# Shaping a nanobody interface with cytochrome c oxidase assembly factor 4

Target, cytochrome c oxidase assembly factor 4 homolog from Papilionoidea (possibly a single domain): MTIKPREKVETDDDPVESMLKKAGCLDLHYKVQECINTTKDWRKCQTEVNNFKDCITKHKQEMTQLKS

Starting nanobody: EVQLLESGGGLVQAGDSLRLSCAASGRTDSIIYMGWFRQAPGKEREFVAAIVDLIDFMYYADSVKGRFTISRDNAKNTVYLQMNSLKPEDTAIYYCAADGGFSITGLLKEGGYDYWGQGTQVTVSS

This is the structural model for those sequences.
């Protein structure tokens, strides 16, 4: 499944999206989102959630807010 | 259906601390993430902080990073905003928000939240 562009593209500077993109976890985030939107119950989406959590954990450096 | 109630606002002096609370009730097991926004008179509502407990992720606006801490009490369905080193610029109505979708890329936007509290006033005098 591929992510379709939305009409609201004026917000391309979202720093959380940038963090997920740099970590390579953005597609996994959308898979969780799609599952929860479909089932209305995050407990039914454990495979997707675990895959996303694993990705974030492996790429912790990219998931940290910018340090000064 | 989720109801949110903020508390802990008040009048303090610059440099003081306050802790805001947001109690969630109703179908709280459907909440995926919660956040805080604020609105000063004559300004747009702006993002302050958010927490996605499921993945242990917190994010802060640059203006409050290092001074404010968002946390959650899992047993109470309550989210807190610990506000330290308060400045007059922090004066605003603070709103708690929550959502049942997994829109982590929408955390910083009002449109990313379906449920809102009525707000609590924080006033910081110089």
């Amino acid at each position: 499944m591929t992510i379709k562009p939305r009409e609201k593209v004026e917000t391309d500077d979202d720093p959380v999206e940038s963090m997920l993109k740099k970590a390579g976890c953005l597609d996994l985030h959308y898979k969780v989102q799609e599952c929860i939107n479909t089932t209305k119950d995050w407990r039914k989406c454990q495979t997707e959630v675990n895959n996303f959590k694993d990705c974030i954990t492996k790429h912790k450096q990219e998931m940290t807010q910018l340090k000064s | 259906e989720v109801q949110l109630l903020e508390s802990g606002g008040g009048l303090v002096q610059a440099g003081d601390s306050l802790r805001l609370s947001c109690a969630a009730s109703g179908r709280t097991d459907s909440i995926i993430y919660m956040g805080w926004f604020r609105q000063a008179p004559g300004k747009e509502r702006e993002f302050v902080a958010a927490i996605v407990d499921l993945i242990d992720f917190m994010y802060y606006a640059d203006s409050v990073k290092g001074r404010f801490t968002i946390s959650r009490d899992n047993a109470k369905n309550t989210v807190y905003l610990q506000m330290n080193s308060l400045k007059p610029e922090d004066t605003a109505i603070y709103y708690c928000a929550a959502d049942g979708g997994f829109s982590i890329t929408g955390l910083l936007k009002e449109g990313g939240y379906d449920y809102w509290g009525q707000g609590t006033q924080v006033t910081v005098s110089s």

The site is mostly helical. It includes nonpolar target surfaces at Pro15, Val16 and Met19, and at Val32, Ile36, Trp42, Val49 and Phe52, alongside polar Asp14, His29 and Gln33. All three binder loops, CDR1, CDR2 and CDR3, reach it.

Structures and outcomes here come from computation, with no affinity measured. Each design is compared with the template, the best design so far. Numbering is sequential along each chain, not by an antibody scheme.

## CDR1 beside target Trp42

Design 1, Ile32Leu, is expected to reduce affinity. Ile32 rests against target Trp42, whereas leucine finds no steady partner. Elsewhere, binder Tyr59 leaves target Val16, and binder Asp114 gains a salt bridge to target Arg6. Leucine's different branching may fit less well in this setting.

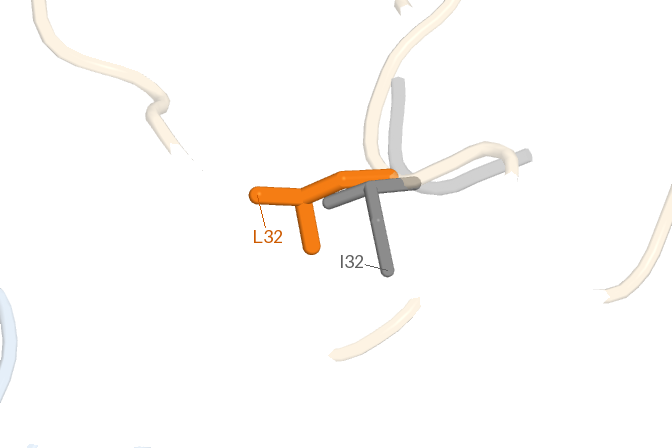
Ile32Leu with the old binder laid onto the new pose, old side chain gray and new orange; target residues, blue in close-ups, are too distant to be drawn. Only one of the repeated predictions is pictured each time, with dashes for its possible hydrogen bonds; the text counts only contacts that most of the models share.

## The CDR2 and CDR3 faces

Design 2 combines Tyr59Asn and Leu108Arg and is a far poorer predicted binder. In the template, Tyr59 covers target Pro15, Val16, Met19 and Gln65, and Leu108 also meets Pro15. The variant cannot be placed reliably. A short amide and a charged side chain probably suit this largely nonpolar patch badly, though their effects are not separated.

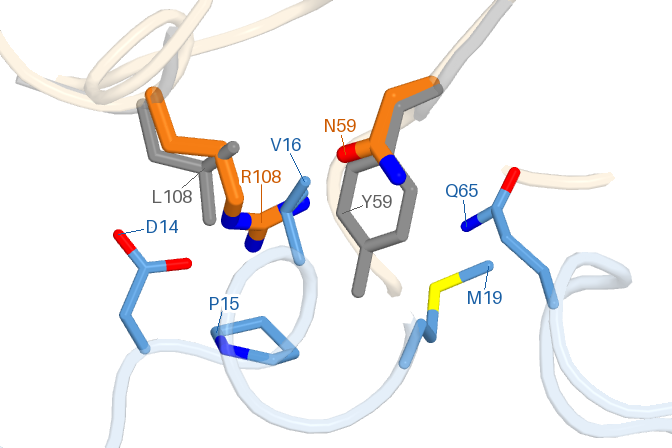
Tyr59Asn and Leu108Arg laid onto the template's pose, with target Asp14, Pro15, Val16, Met19 and Gln65.

Ile55Tyr with Phe102Lys, design 3, is expected to reduce affinity sharply. Ile55 lies against target Phe52 and Lys53, while Phe102 nestles among target His29, Val32, Ile36 and Phe52. No dependable binding mode emerges. Burying lysine's charge could be costly, as could accommodating the larger tyrosine.

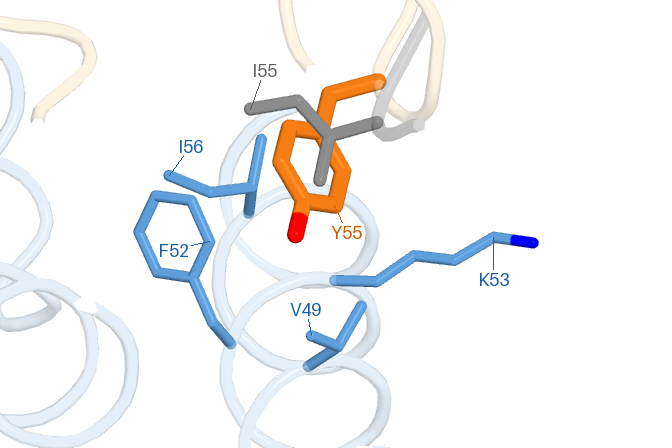
Ile55Tyr with target Val49, Phe52, Lys53 and Ile56.

Design 4, Lys109Asn, leaves predicted affinity about the same. The lysine's salt bridge to target Asp14 disappears, and asparagine makes no lasting contact, suggesting that this charge pair contributes little. The template keeps Lys109.

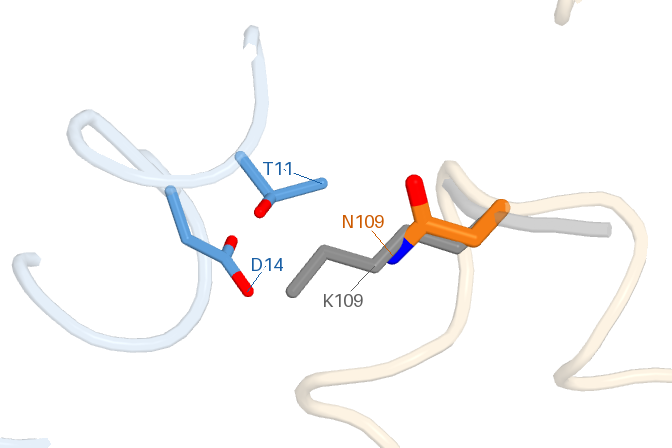
Lys109Asn with target Thr11 and Asp14.

Leu54Ser and Lys109Gln make design 5 a much poorer predicted binder. The template's Leu54 touches target Trp42 and Val49 and its Lys109 pairs with target Asp14, but the variant's placement is uncertain. Since position 109 tolerates asparagine, shrinking the hydrophobic leucine to serine is the likelier cause.

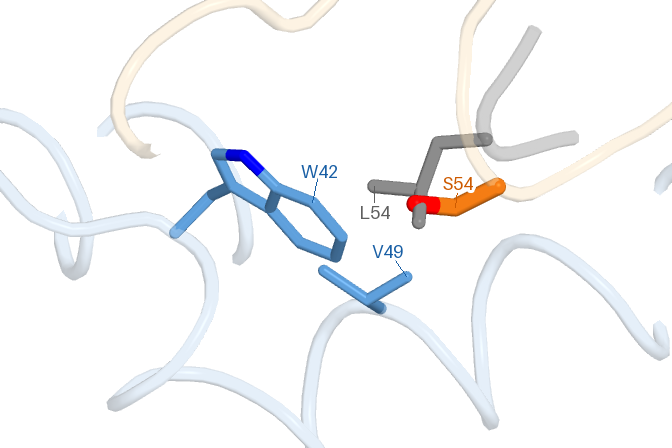
Leu54Ser with target Trp42 and Val49.

Design 6, Ser103Glu plus Ile104His, is expected to reduce affinity greatly. Ser103 only grazes target His29 and Gln33, while Ile104 sits against target Val16 and His29, with a backbone hydrogen bond to the latter. No trustworthy complex results. A polar ring may fit isoleucine's place poorly, though glutamate could also contribute.

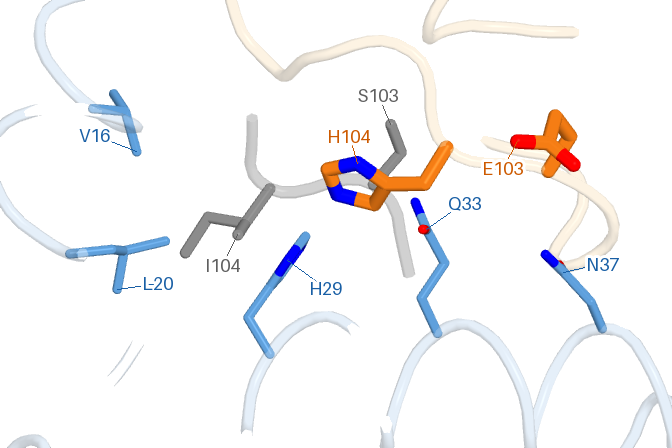
Ile104His and Ser103Glu laid onto the template's pose, with target Val16, Leu20, His29, Gln33 and Asn37.

## The margins of CDR3, and CDR1

Design 7 carries Gly106Arg and Leu108Val and is a better predicted binder. Gly106 has no steady contact, whereas arginine brushes target Asp14; valine keeps leucine's contact with target Pro15. Positive charge near an acidic stretch may help, or the smaller hydrophobe may fit better. Both changes enter the template.

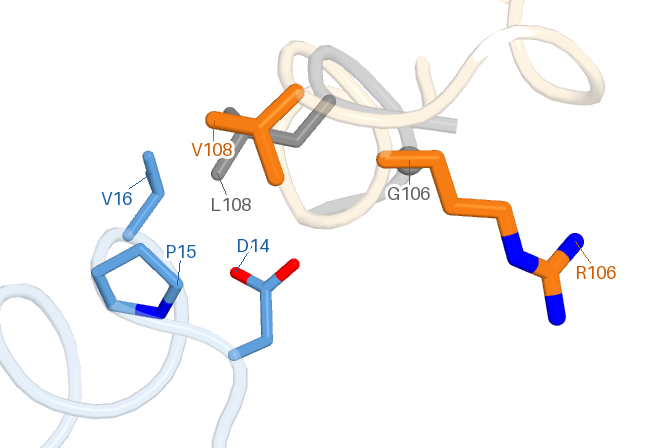
Leu108Val and Gly106Arg with target Asp14, Pro15 and Val16.

Ser103Asp, design 8, is expected to enhance affinity and is carried forward. In the current template, serine hydrogen-bonds to target Gln33, while aspartate only skims target His29 and Gln33. These contacts do not explain the gain.

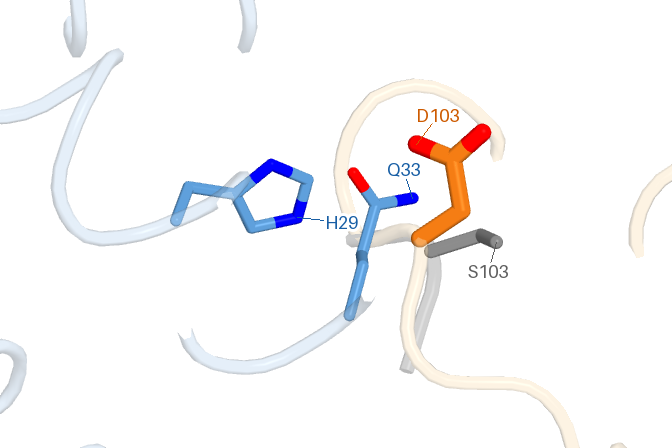
Ser103Asp with target His29 and Gln33.

With Ile32Leu and Gly100Val, design 9 is a better predicted binder and becomes the template. Leu32 retains isoleucine's contact with target Trp42 and also reaches target Ile36. Position 100 has no steady target contact before or after. Given design 1, leucine's fit seems to depend on its surroundings, perhaps on how Val100 or the earlier changes shape CDR3.

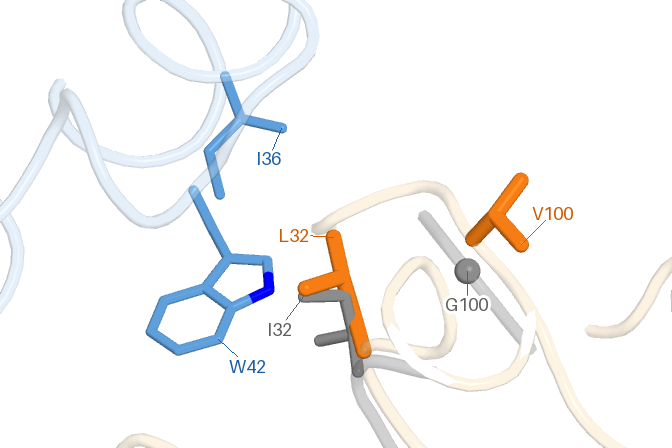
Ile32Leu and Gly100Val with target Ile36 and Trp42.

## Along target Asp14 to Gln33

Design 10, Val108Trp with Lys109His, is expected to reduce affinity. Where valine meets only target Pro15, tryptophan spreads over target Asp14, Pro15 and Val16 and hydrogen-bonds to Asp14. However, His109 lacks the lysine's salt bridge, and binder Phe57 and Ile104 both lose target Val16. The bulky ring may displace its neighbours.

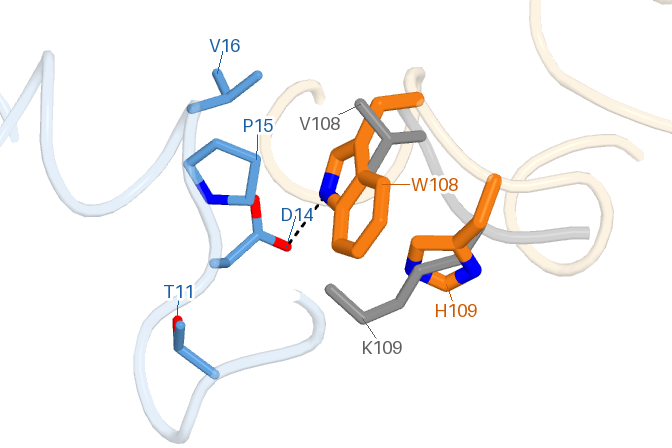
Val108Trp and Lys109His with target Thr11, Asp14, Pro15 and Val16.

Asp103Gln and Thr105Arg give a far poorer predicted binder in design 11. Position 103 remains marginal. Arg105 keeps threonine's contact with target Glu17 and adds target His29 and Tyr30, with a backbone hydrogen bond to His29. Binder Leu107 takes over target Val16 from Phe57 and Ile104, and binder Leu32 loses target Ile36. The new contacts may come at the expense of more useful packing.

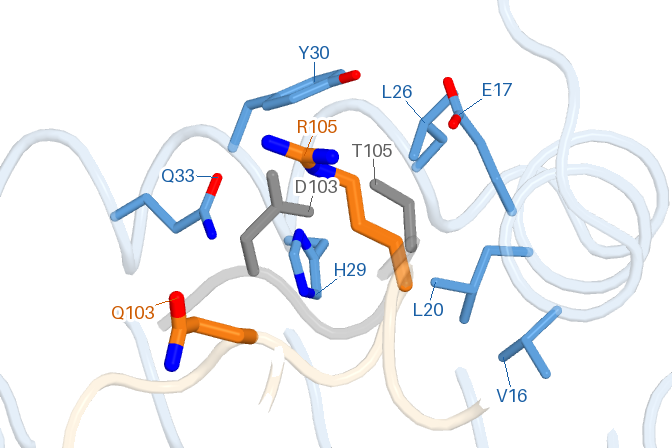
Thr105Arg and Asp103Gln with target residues including Val16, Glu17, His29, Tyr30 and Gln33.

In design 12, Phe57Leu and Thr105Val are expected to reduce affinity substantially. Phe57 spans target Val16, Met19 and Met63, but leucine holds none of them, and binder framework residues Tyr60 and Lys65 lose contacts with target Gln65. Val105 extends from target Glu17 to His29 and Tyr30, and CDR3 gains hydrogen bonds. Losing the ring is a plausible cause, although position 105 may share responsibility.

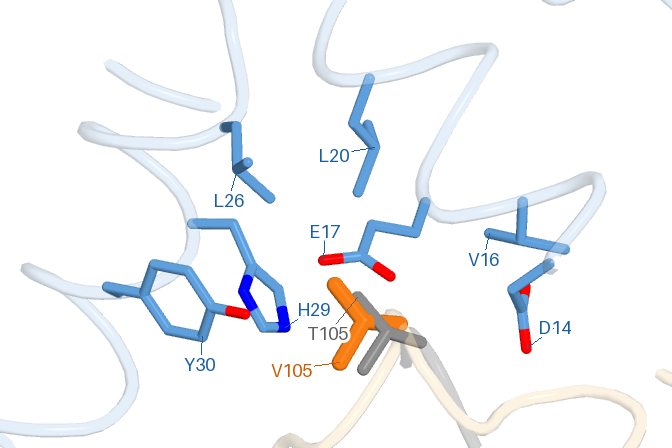
Thr105Val with target residues including Val16, Glu17, His29 and Tyr30.

## CDR2 and CDR3 across the helices

Design 13, Leu54Ile plus Val108Ala, is a poorer predicted binder. Isoleucine preserves the contacts with target Trp42 and Val49, while alanine gives up target Pro15. Alanine is probably too short, but altered branching at 54 could matter too.

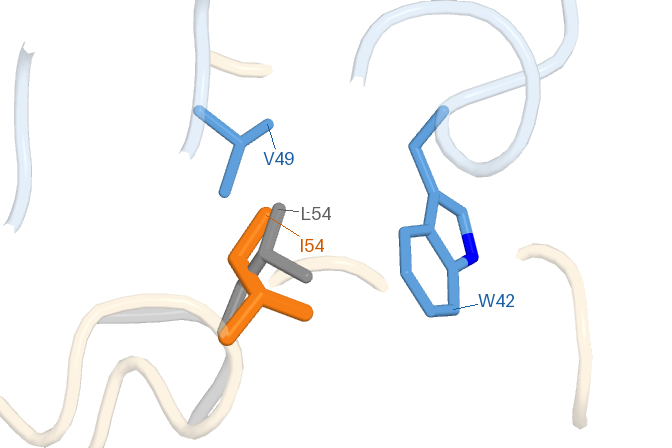
Leu54Ile with target Trp42 and Val49.

Asp56Glu and Asp103Asn, in design 14, make no clear difference to predicted affinity and are not kept. The longer glutamate turns a glancing contact with target Lys53 into packing and a salt bridge, while Asn103 stays at the fringe of target His29 and Gln33. The charge pair may do little more than repay the cost of shedding water.

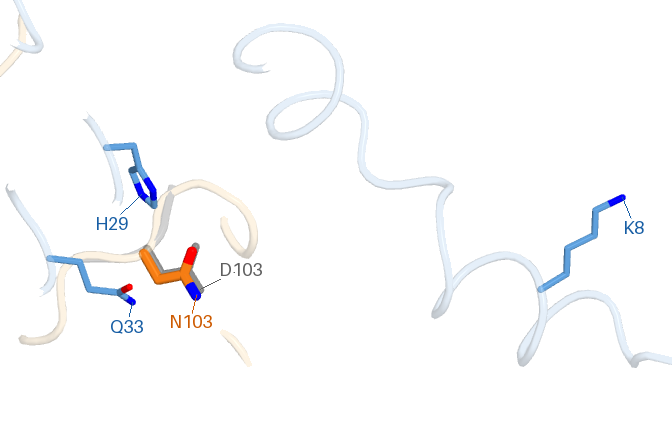
Asp103Asn with target Lys8, His29 and Gln33.

Design 15, Met58Thr, is predicted to bind about as well as the template, which stays unchanged. Either side chain scarcely reaches target Gln65. Binder Asp56 gains a salt bridge to target Lys53, again without evident benefit.

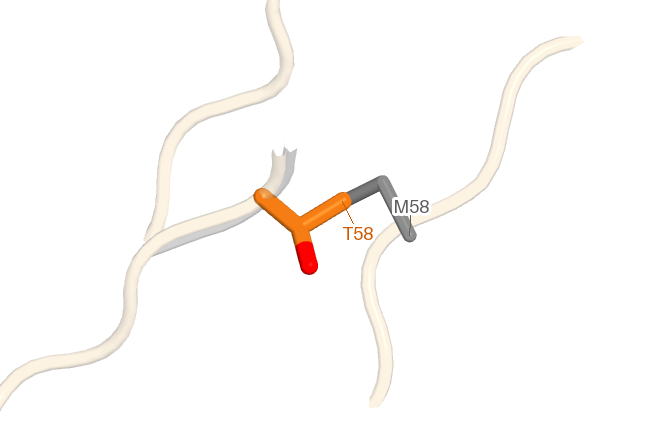
Met58Thr, with no target residue near enough to be drawn.

Ile55Val and Phe102Leu are expected to reduce affinity in design 16. Val55 retains target Phe52 and Ile56 and adds Lys53. Leu102 keeps target Val32 and gains a backbone hydrogen bond to target His29, but loses the bond to Gln33 and the ring's packing against His29, Gln33, Ile36 and Phe52. Binder Leu32 also loses target Ile36. Leucine probably underfills the space that phenylalanine occupies.

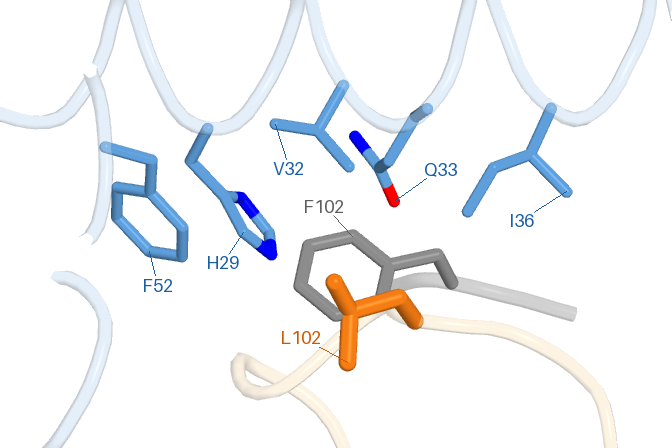
Phe102Leu with target His29, Val32, Gln33, Ile36 and Phe52.

Design 17 pairs Leu54Tyr with Met58Phe and is a much poorer predicted binder. Tyr54 keeps target Val49 but loses Trp42, while position 58 still only grazes target Gln65. Binder Leu32 leaves target Ile36, although binder Asp103 and Leu107 gain packing against target Gln33 and Val16, respectively. Tyrosine may be too large for leucine's niche.

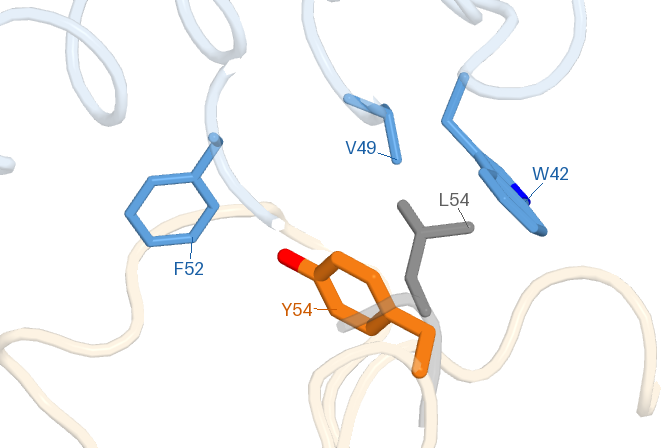
Leu54Tyr with target Trp42, Val49 and Phe52.

## The whole interface

Design 9 is the best overall and a far better predicted binder than the start. It carries Ile32Leu, Gly100Val, Ser103Asp, Gly106Arg and Leu108Val.

Final nanobody: EVQLLESGGGLVQAGDSLRLSCAASGRTDSILYMGWFRQAPGKEREFVAAIVDLIDFMYYADSVKGRFTISRDNAKNTVYLQMNSLKPEDTAIYYCAADVGFDITRLVKEGGYDYWGQGTQVTVSS

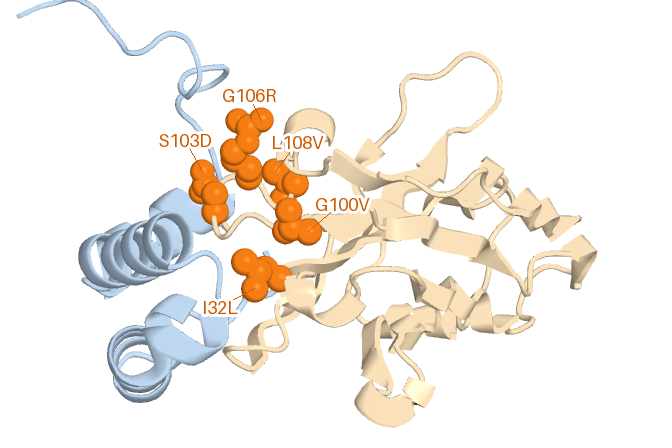
The final complex, target pale blue and binder pale orange, with side chains that differ from the start as orange spheres.

The predictions favor closely fitted hydrophobic side chains, though most of the evidence comes from paired changes. Aromatic rings suit binder positions 57 and 59, over target Val16 and Met19, and position 102, among target His29, Val32, Ile36 and Phe52. Medium aliphatic side chains suit the rest: Leu54 against target Trp42 and Val49, Ile55 against target Phe52, Ile104 against target Val16 and Leu20, and Val108 against target Pro15. Leu32 is favored only in the company of the retained CDR3 changes.

At the margins, the predictions prefer aspartate to serine at binder position 103 and favor Arg106 together with Val108, while salt bridges from positions 56 and 109 appear optional. They argue against making the hydrophobic contacts polar, shrinking the aromatic rings, placing large rings at 54 or 108, or gaining contacts at 105 while established packing is lost.